Designing a minibinder against the monooxygenase PumA

The binder covered a stretch of β-sheet on PumA, a monooxygenase from Pseudomonas. This surface offered a strand edge available for backbone hydrogen bonds, flanked by aromatic and aliphatic side chains from the sheet and nearby helices, with charged residues among them. All structures and binding outcomes described here were computed, so however plausible they seem, they remain unmeasured predictions.

Target sequence: MLIPSSYCCTDDQCPAASERSPCYAQLIDIEVEPASQLSLALEQNAHLQRLERCFRNCPGYLSASLHPSEDGQHVLNYTCWRSREDCERAWQAREDAQGPLSAGVWRLGAKSVRFETFLVDAEGC

Starting binder, 63 residues: QNLKLSRKRLRRVRRILRRIQGAGHHHHFHIRLETSWIIHPEDAGGESPFVVYLRRLRAARAQ

The predicted pose of the binder on its target:
Amino acid sequence: MLIPSSYCCTDDQCPAASERSPCYAQLIDIEVEPASQLSLALEQNAHLQRLERCFRNCPGYLSASLHPSEDGQHVLNYTCWRSREDCERAWQAREDAQGPLSAGVWRLGAKSVRFETFLVDAEGC
Amino acid sequence: QNLKLSRKRLRRVRRILRRIQGAGHHHHFHIRLETSWIIHPEDAGGESPFVVYLRRLRAARAQ
């Protein structure tokens, strides 16, 4: 991770108090059989690389990371946003079935996909 | 709406946020699980799970 911290107040990267809103994180948790984890992770990574141009231009987008689980049964995608509104606006604009996941994840062995969102309240953000 | 976040998941979320944001030693996050939706293949009907998720999220926001 080489991006400056948005939570580090010593770097003046915290938003002004009048622009305060909670940071927002989204988890996409793809459950797979261990035999399918590698191929799904590679395809998901390639898909996200194609989408990054869109993310870069989305207001409030901060970062994304992809994590295959150690037990081989999950591929986890975390994205971080400045606010819930920014995250929802970006994903609703991608309603056309190409968002962070395509229908192809089912063919690649996804047994389920869980979407979780988190409100993150870090003082000074 | 508010679902309990397991201790294991909470530690993982914190670890990832620290890595993404480059936070130093012991950055304190107050993290609340907002939503959790699970989509199975039979729920999708050939659609991306993301499309199903957005439809459910939009419906929940309208209530």

The binder's single strand, residues 30 to 39, paired with the target's strand between V113 and D121. Its first helix lay against target H67, Y78, F118 and V120. A loop passed over target W106 and led into the second helix, which met target W91, L101 and F115. Each mutant was made from, and compared with, the working design, meaning the best binder up to that point.

Mutant 1. The edits were L5->M and Q21->N. Binder L5, in a loop, rested on target F118, while Q21 in the first helix had no stable partner. The prediction for the pair: essentially no change in binding. M5 kept the contact with F118, and N21 only grazed target Y7 and C23. One hydrophobic side chain had apparently stood in for another, and the starting binder remained the working design.

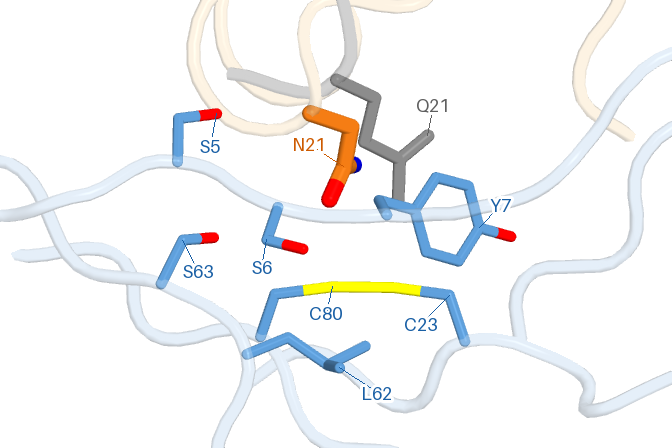
Q21->N near target Y7, C23 and S63, with the old side chain in gray, the new one in orange and target residues in blue. The close-ups each come from a single predicted structure, whose polar contacts are dashed; the description keeps to bonds found in a majority of the models.

Mutant 2. F29->R replaced a loop residue lying on target V120, and L33->R a strand residue lying on target E116 and F118. The computed outcome was no real change in binding. R29 hydrogen-bonded to the backbone of target P22 and D121, while R33 kept both neighbours and formed a salt bridge with E116. The polar gains may only have repaid the cost of taking water away from charged groups. Neither edit was kept.

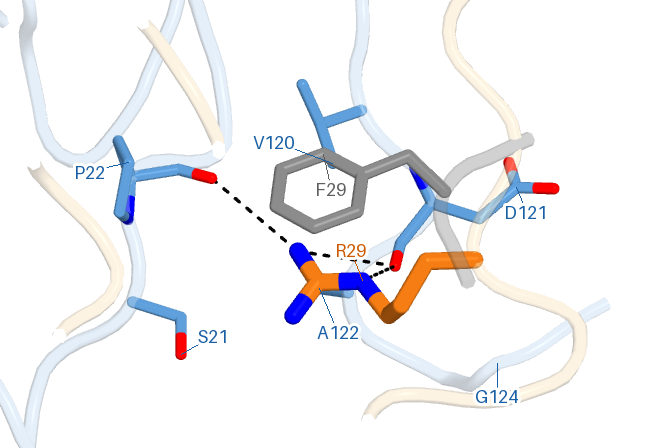
F29->R with target P22, V120 and D121, the old binder overlaid on the new pose.

Mutant 3. H40->T changed a loop residue that brushed target W106, K111 and S112. F50->Y changed a ring in the second helix, seated against target W91, G99, P100 and F115. The binder bearing both was predicted to perform like the working design, which stayed in place. T40 remained peripheral and Y50 kept the same partners, suggesting that the site had room for a hydroxyl group.

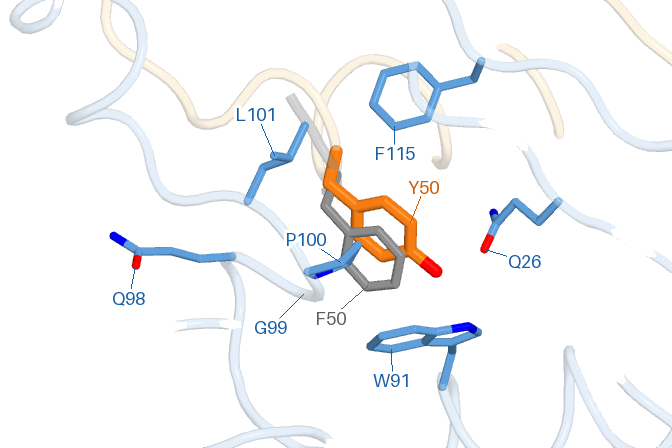
F50->Y among target W91, G99, P100 and F115.

Mutant 4. G22->V altered a loop position with no lasting target contact, and V51->F altered a second-helix residue touching target A97. As a variant of the working design, this was modelled as an about equally effective binder. V22 found no partner and F51 merely skimmed target E95 and A97, although binder H26 now reached target A122. The added bulk probably buried little surface, and both edits were dropped.

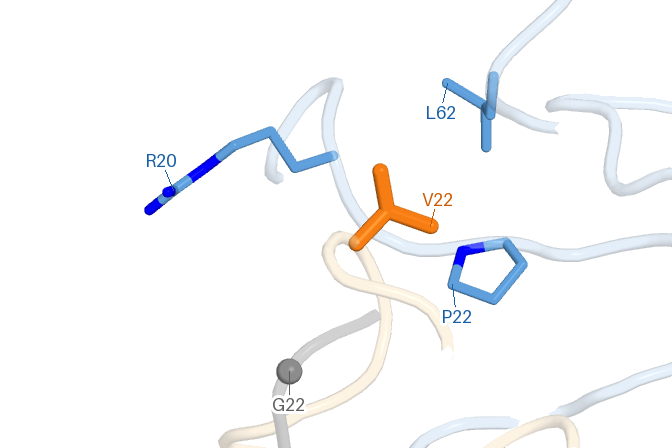
G22->V with target R20, P22 and L62, the old binder overlaid on the new pose.

Mutant 5. A23->L enlarged a loop residue with no steady partner, and W37->F shrank a strand residue whose backbone bonded to target F115. Next to the working design, this mutant was predicted to bind better. L23 lightly touched target S21, and F37 preserved the backbone bond. In the first helix, L17, I20 and Q21 gained contacts with target A25, S65 and S63 respectively, while R12 left target L76. Better seating of that helix may explain the gain, though neither edit could be credited alone. Both were carried forward.

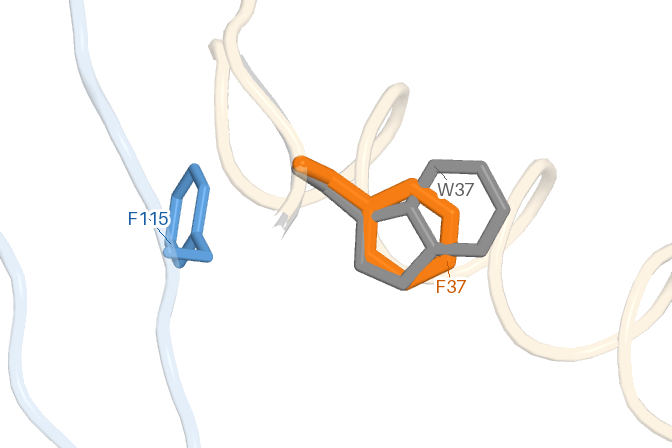
W37->F beside target F115.

Mutant 6. The edits were E47->V and R61->Y. Loop residue E47 bonded through its backbone to target W106, and R61 in the second helix formed a salt bridge with target E88, close to the like-charged target R84. The computed result: a worse binder. V47 retained the backbone bond, but Y61 scarcely reached either charged residue. Losing the salt bridge was a plausible cause, although removing the charge at position 47 could also have mattered. Neither edit was retained.

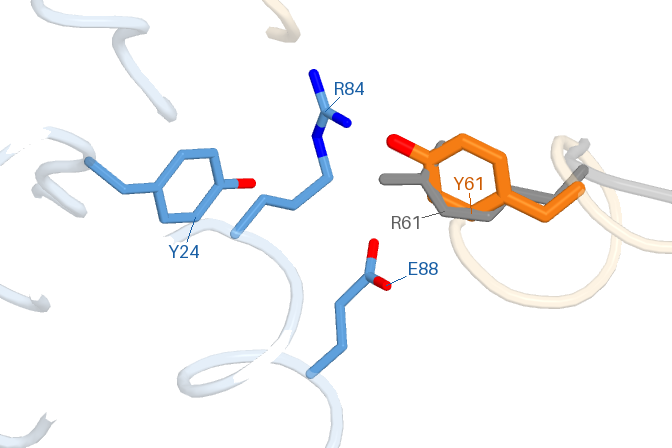
R61->Y with target Y24, R84 and E88.

Mutant 7. F50->L removed the ring that lay against target W91, Q98, G99, P100 and F115. The predicted outcome was little change in binding. L50 touched target W91 and L101. Binder L54 and L57 picked up contacts with target Q92 and E88, while binder Q21 and S48 lost hydrogen bonds. A smaller hydrophobic residue seemed adequate here, perhaps because its neighbours compensated. The working design kept F50.

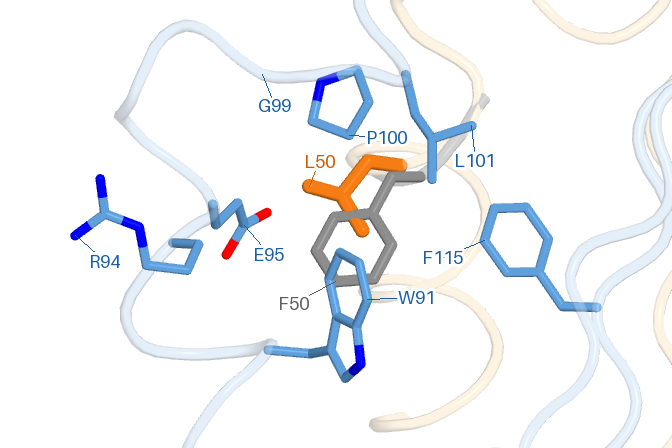
F50->L among target W91, L101 and F115.

Mutant 8. Q21->M replaced a first-helix amide that now touched target C8 and P22 and hydrogen-bonded to target S63. The binder bearing this edit outperformed the working design in the prediction. M21 rested on P22 and gave up the other contacts, so the contacts alone did not explain the gain. A flexible, nonpolar side chain may have been cheaper to bury beside proline than an amide. M21 entered the working design.

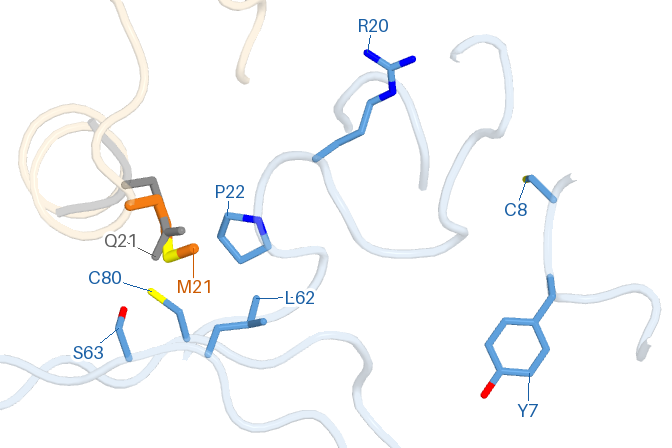
Q21->M with target C8, P22 and S63.

Mutant 9. M21->Y put an aromatic ring in place of the methionine resting on target P22. As a variant of the working design, it was expected to be a weaker binder. Y21 lay against target C80 instead, and binder I20, I31 and L54 lost their contacts with target Y78, V120 and W91. The rigid ring probably fitted less easily and disturbed packing elsewhere, so M21 stayed.

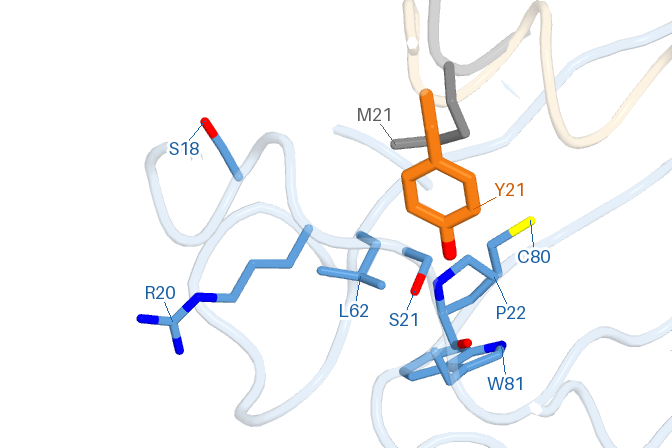
M21->Y with target P22, L62 and C80.

Mutant 10. I38->E placed a charge at a strand position that touched target S112 and R114. Next to the working design, the mutant was computed to bind about equally well. E38 hydrogen-bonded to S112 and formed a salt bridge with R114, but it also came near the negative charge of target E31. Repulsion, along with contacts lost by binder S48, may have cancelled the benefit. I38 was retained.

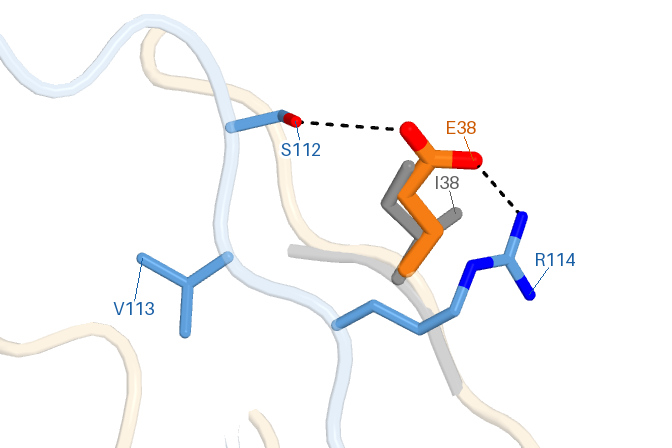
I38->E with target S112, V113 and R114.

Mutant 11. L5->M was combined with F50->Y. By this stage binder L5 had no stable contact, whereas F50 sat against target W91, Q98, G99, P100 and F115. The prediction for these edits: a better binder. M5 reached target F118, Y50 kept the ring's partners, and the backbone of binder I20 gained a hydrogen bond to target S63, though some contacts elsewhere were lost. Each edit had appeared in a neutral pair before, so the effect seemed to depend on context. M5 now supplied a missing contact, but its share could not be separated from that of Y50. Both were adopted.

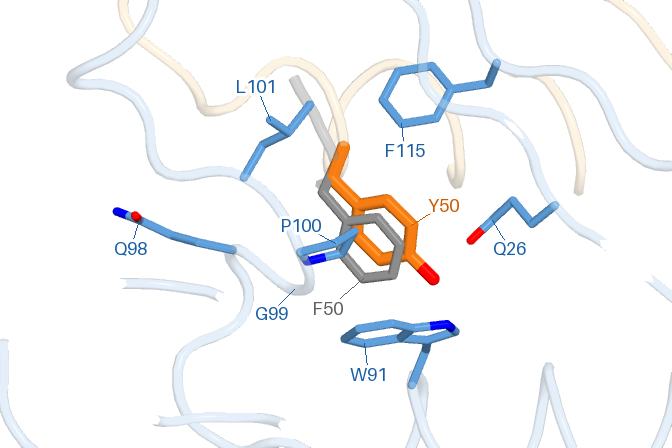
F50->Y with target W91, Q98, P100 and F115.

Mutant 12. H27->Y changed a loop residue that grazed target E19, R20 and S21, and F37->P changed the strand residue paired with the backbone of target F115. The modelled outcome was a large loss of binding. Y27 only brushed target A122, while P37 lost the backbone bond and hardly reached target V113. Proline has no amide hydrogen to donate and fits poorly into a paired strand, making it the likelier cause, although it was not tested alone. Both edits were discarded.

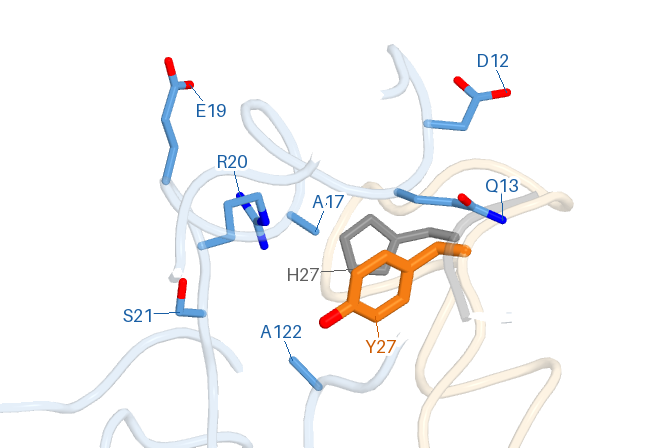
H27->Y with target E19, R20, S21 and A122.

Mutant 13. H30->F altered the strand residue whose backbone paired with target D121. The binder bearing it was predicted to underperform the working design. The backbone bond survived, but binder I20, M21 and L23 lost contacts with target S65, L62 and R20. Histidine, being polar and able to take a positive charge, may have suited the acidic neighbour better than a nonpolar ring did. H30 stayed.

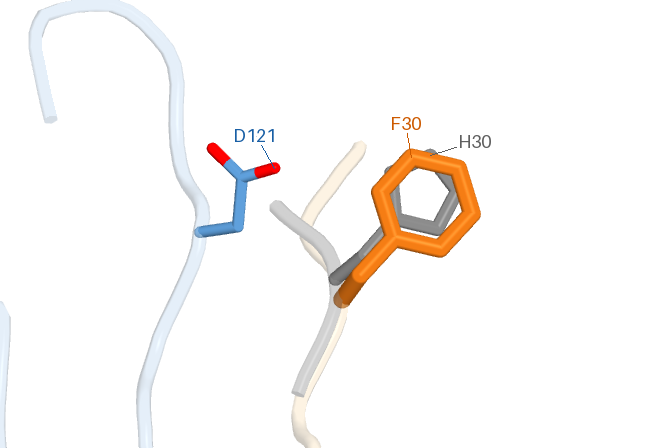
H30->F beside target D121.

Mutant 14. H30->N changed the same partner of target D121, and V51->E changed a second-helix residue that by now had no steady contact. As a variant of the working design, this was computed to be a weaker binder. N30 kept the backbone bond, E51 touched target A97, and contacts along the first helix were reshuffled. Together with the phenylalanine result, this hinted that neither a ring nor polarity alone replaced histidine, although E51 might have contributed. The working design was unchanged.

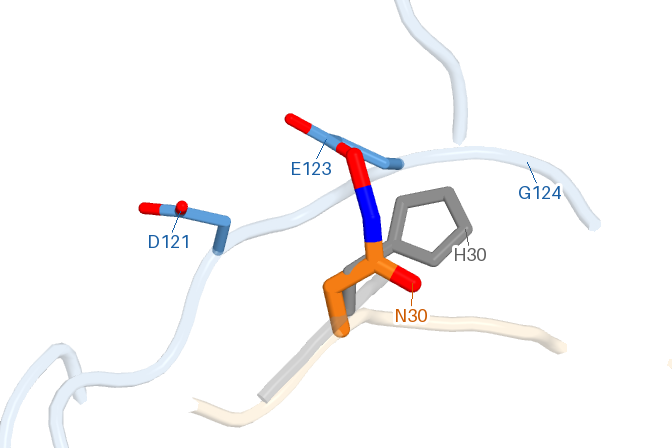
H30->N with target D121, E123 and G124.

Mutant 15. I31->Q replaced a strand residue nestled against target F118 and V120, and V51->L enlarged a residue without a stable partner. Next to the working design, the mutant was predicted to bind far worse. Q31 made a backbone bond with target L119 but lost the hydrophobic packing, and L51 found no partner. The binder shifted, and its R9, V13 and I16 parted from target E116, F118 and Y78. An amide on this nonpolar patch was the more probable cause, though the edits were not separated. Neither was kept.

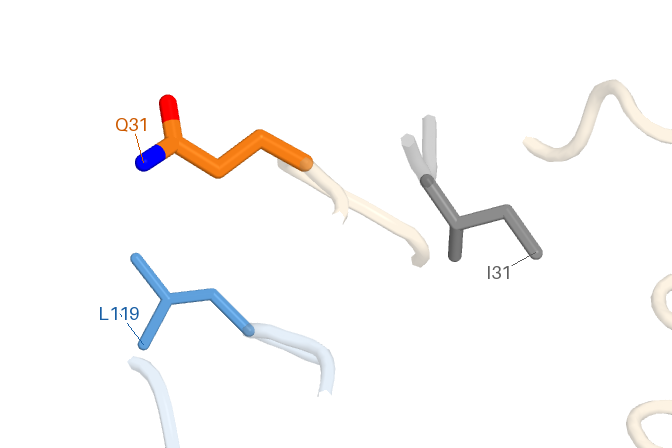
I31->Q with target L119, the old binder overlaid on the new pose.

Mutant 16. The edits were T35->H and P49->Y. Strand residue T35 bonded to target T117 through both backbone and side chain, and P49 began the second helix amid target L101, V105, W106, V113 and F115. The modelled result: a far worse binder. H35 kept only the backbone bonds, while Y49 gained contact with target S102 but lost W106. Both sites may have needed compact side chains, and either edit could have done the damage. Both were rejected.

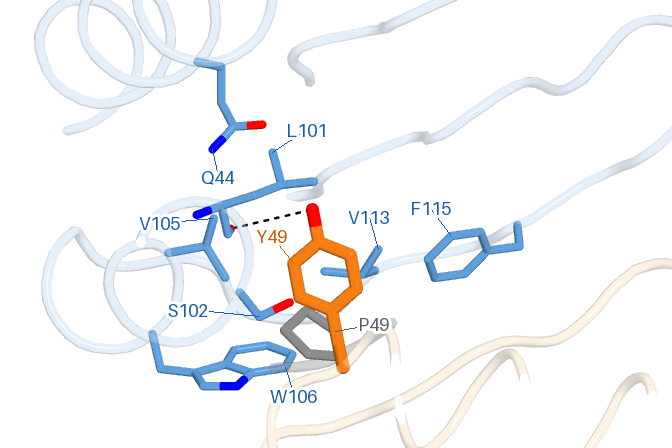
P49->Y among target L101, S102, V105, W106 and F115.

Mutant 17. L17->H changed a first-helix residue touching target A25, and L33->R changed the strand residue on target E116 and F118. The expected outcome was no real change in binding. H17 lay against target Y78 and V120 and hydrogen-bonded to Y78 and the backbone of target G124, while R33 again bridged to E116. Desolvation and rearranged packing around binder I20 and M21 may have offset the new bonds. Neither edit was adopted.

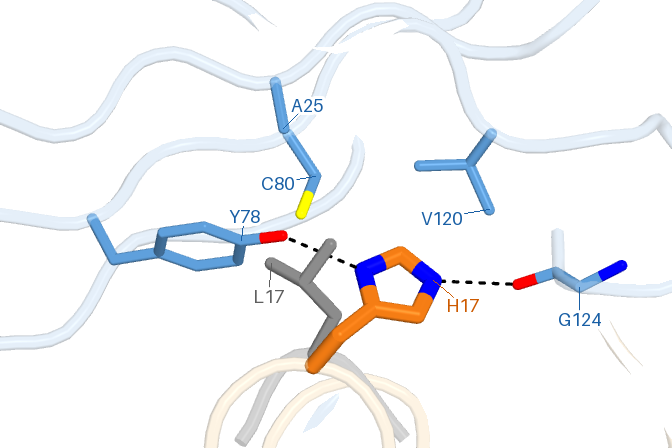
L17->H with target A25, Y78, V120 and G124.

The best design overall was mutant 11, which carried L5->M, Q21->M, A23->L, W37->F and F50->Y. It was predicted to bind far better than the starting binder, and its interface was modelled with confidence.

Final sequence: QNLKMSRKRLRRVRRILRRIMGLGHHHHFHIRLETSFIIHPEDAGGESPYVVYLRRLRAARAQ

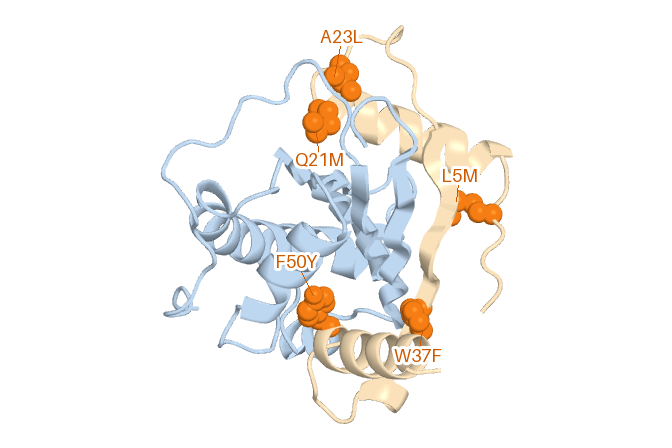
The final complex, with the target in pale blue, the binder in pale orange and the side chains that differ from the start as orange spheres.

The predictions favored a binder that paired its strand with target V113 to D121 and packed nonpolar side chains on either side. Along that strand they favored histidine at 30, a hydrophobic residue at 31 against target F118 and V120, and a residue at 37 able to keep the backbone bond. Compact T35 and P49 were best left in place, as was R61 opposite target E88, although the evidence for these positions, and for 31 and 37, came from paired edits.

At binder position 21, flexible methionine was favored over glutamine and tyrosine. Position 50 accepted phenylalanine, tyrosine or leucine against target W91, while M5 with Y50, and L23 with F37, helped as pairs. Extra salt bridges and hydrogen bonds at 17, 29, 33 and 38 brought no clear predicted gain. The changes to avoid were those that accompanied the largest predicted losses: proline within the pairing strand, a polar residue at 31, and bulky rings at 35 and 49.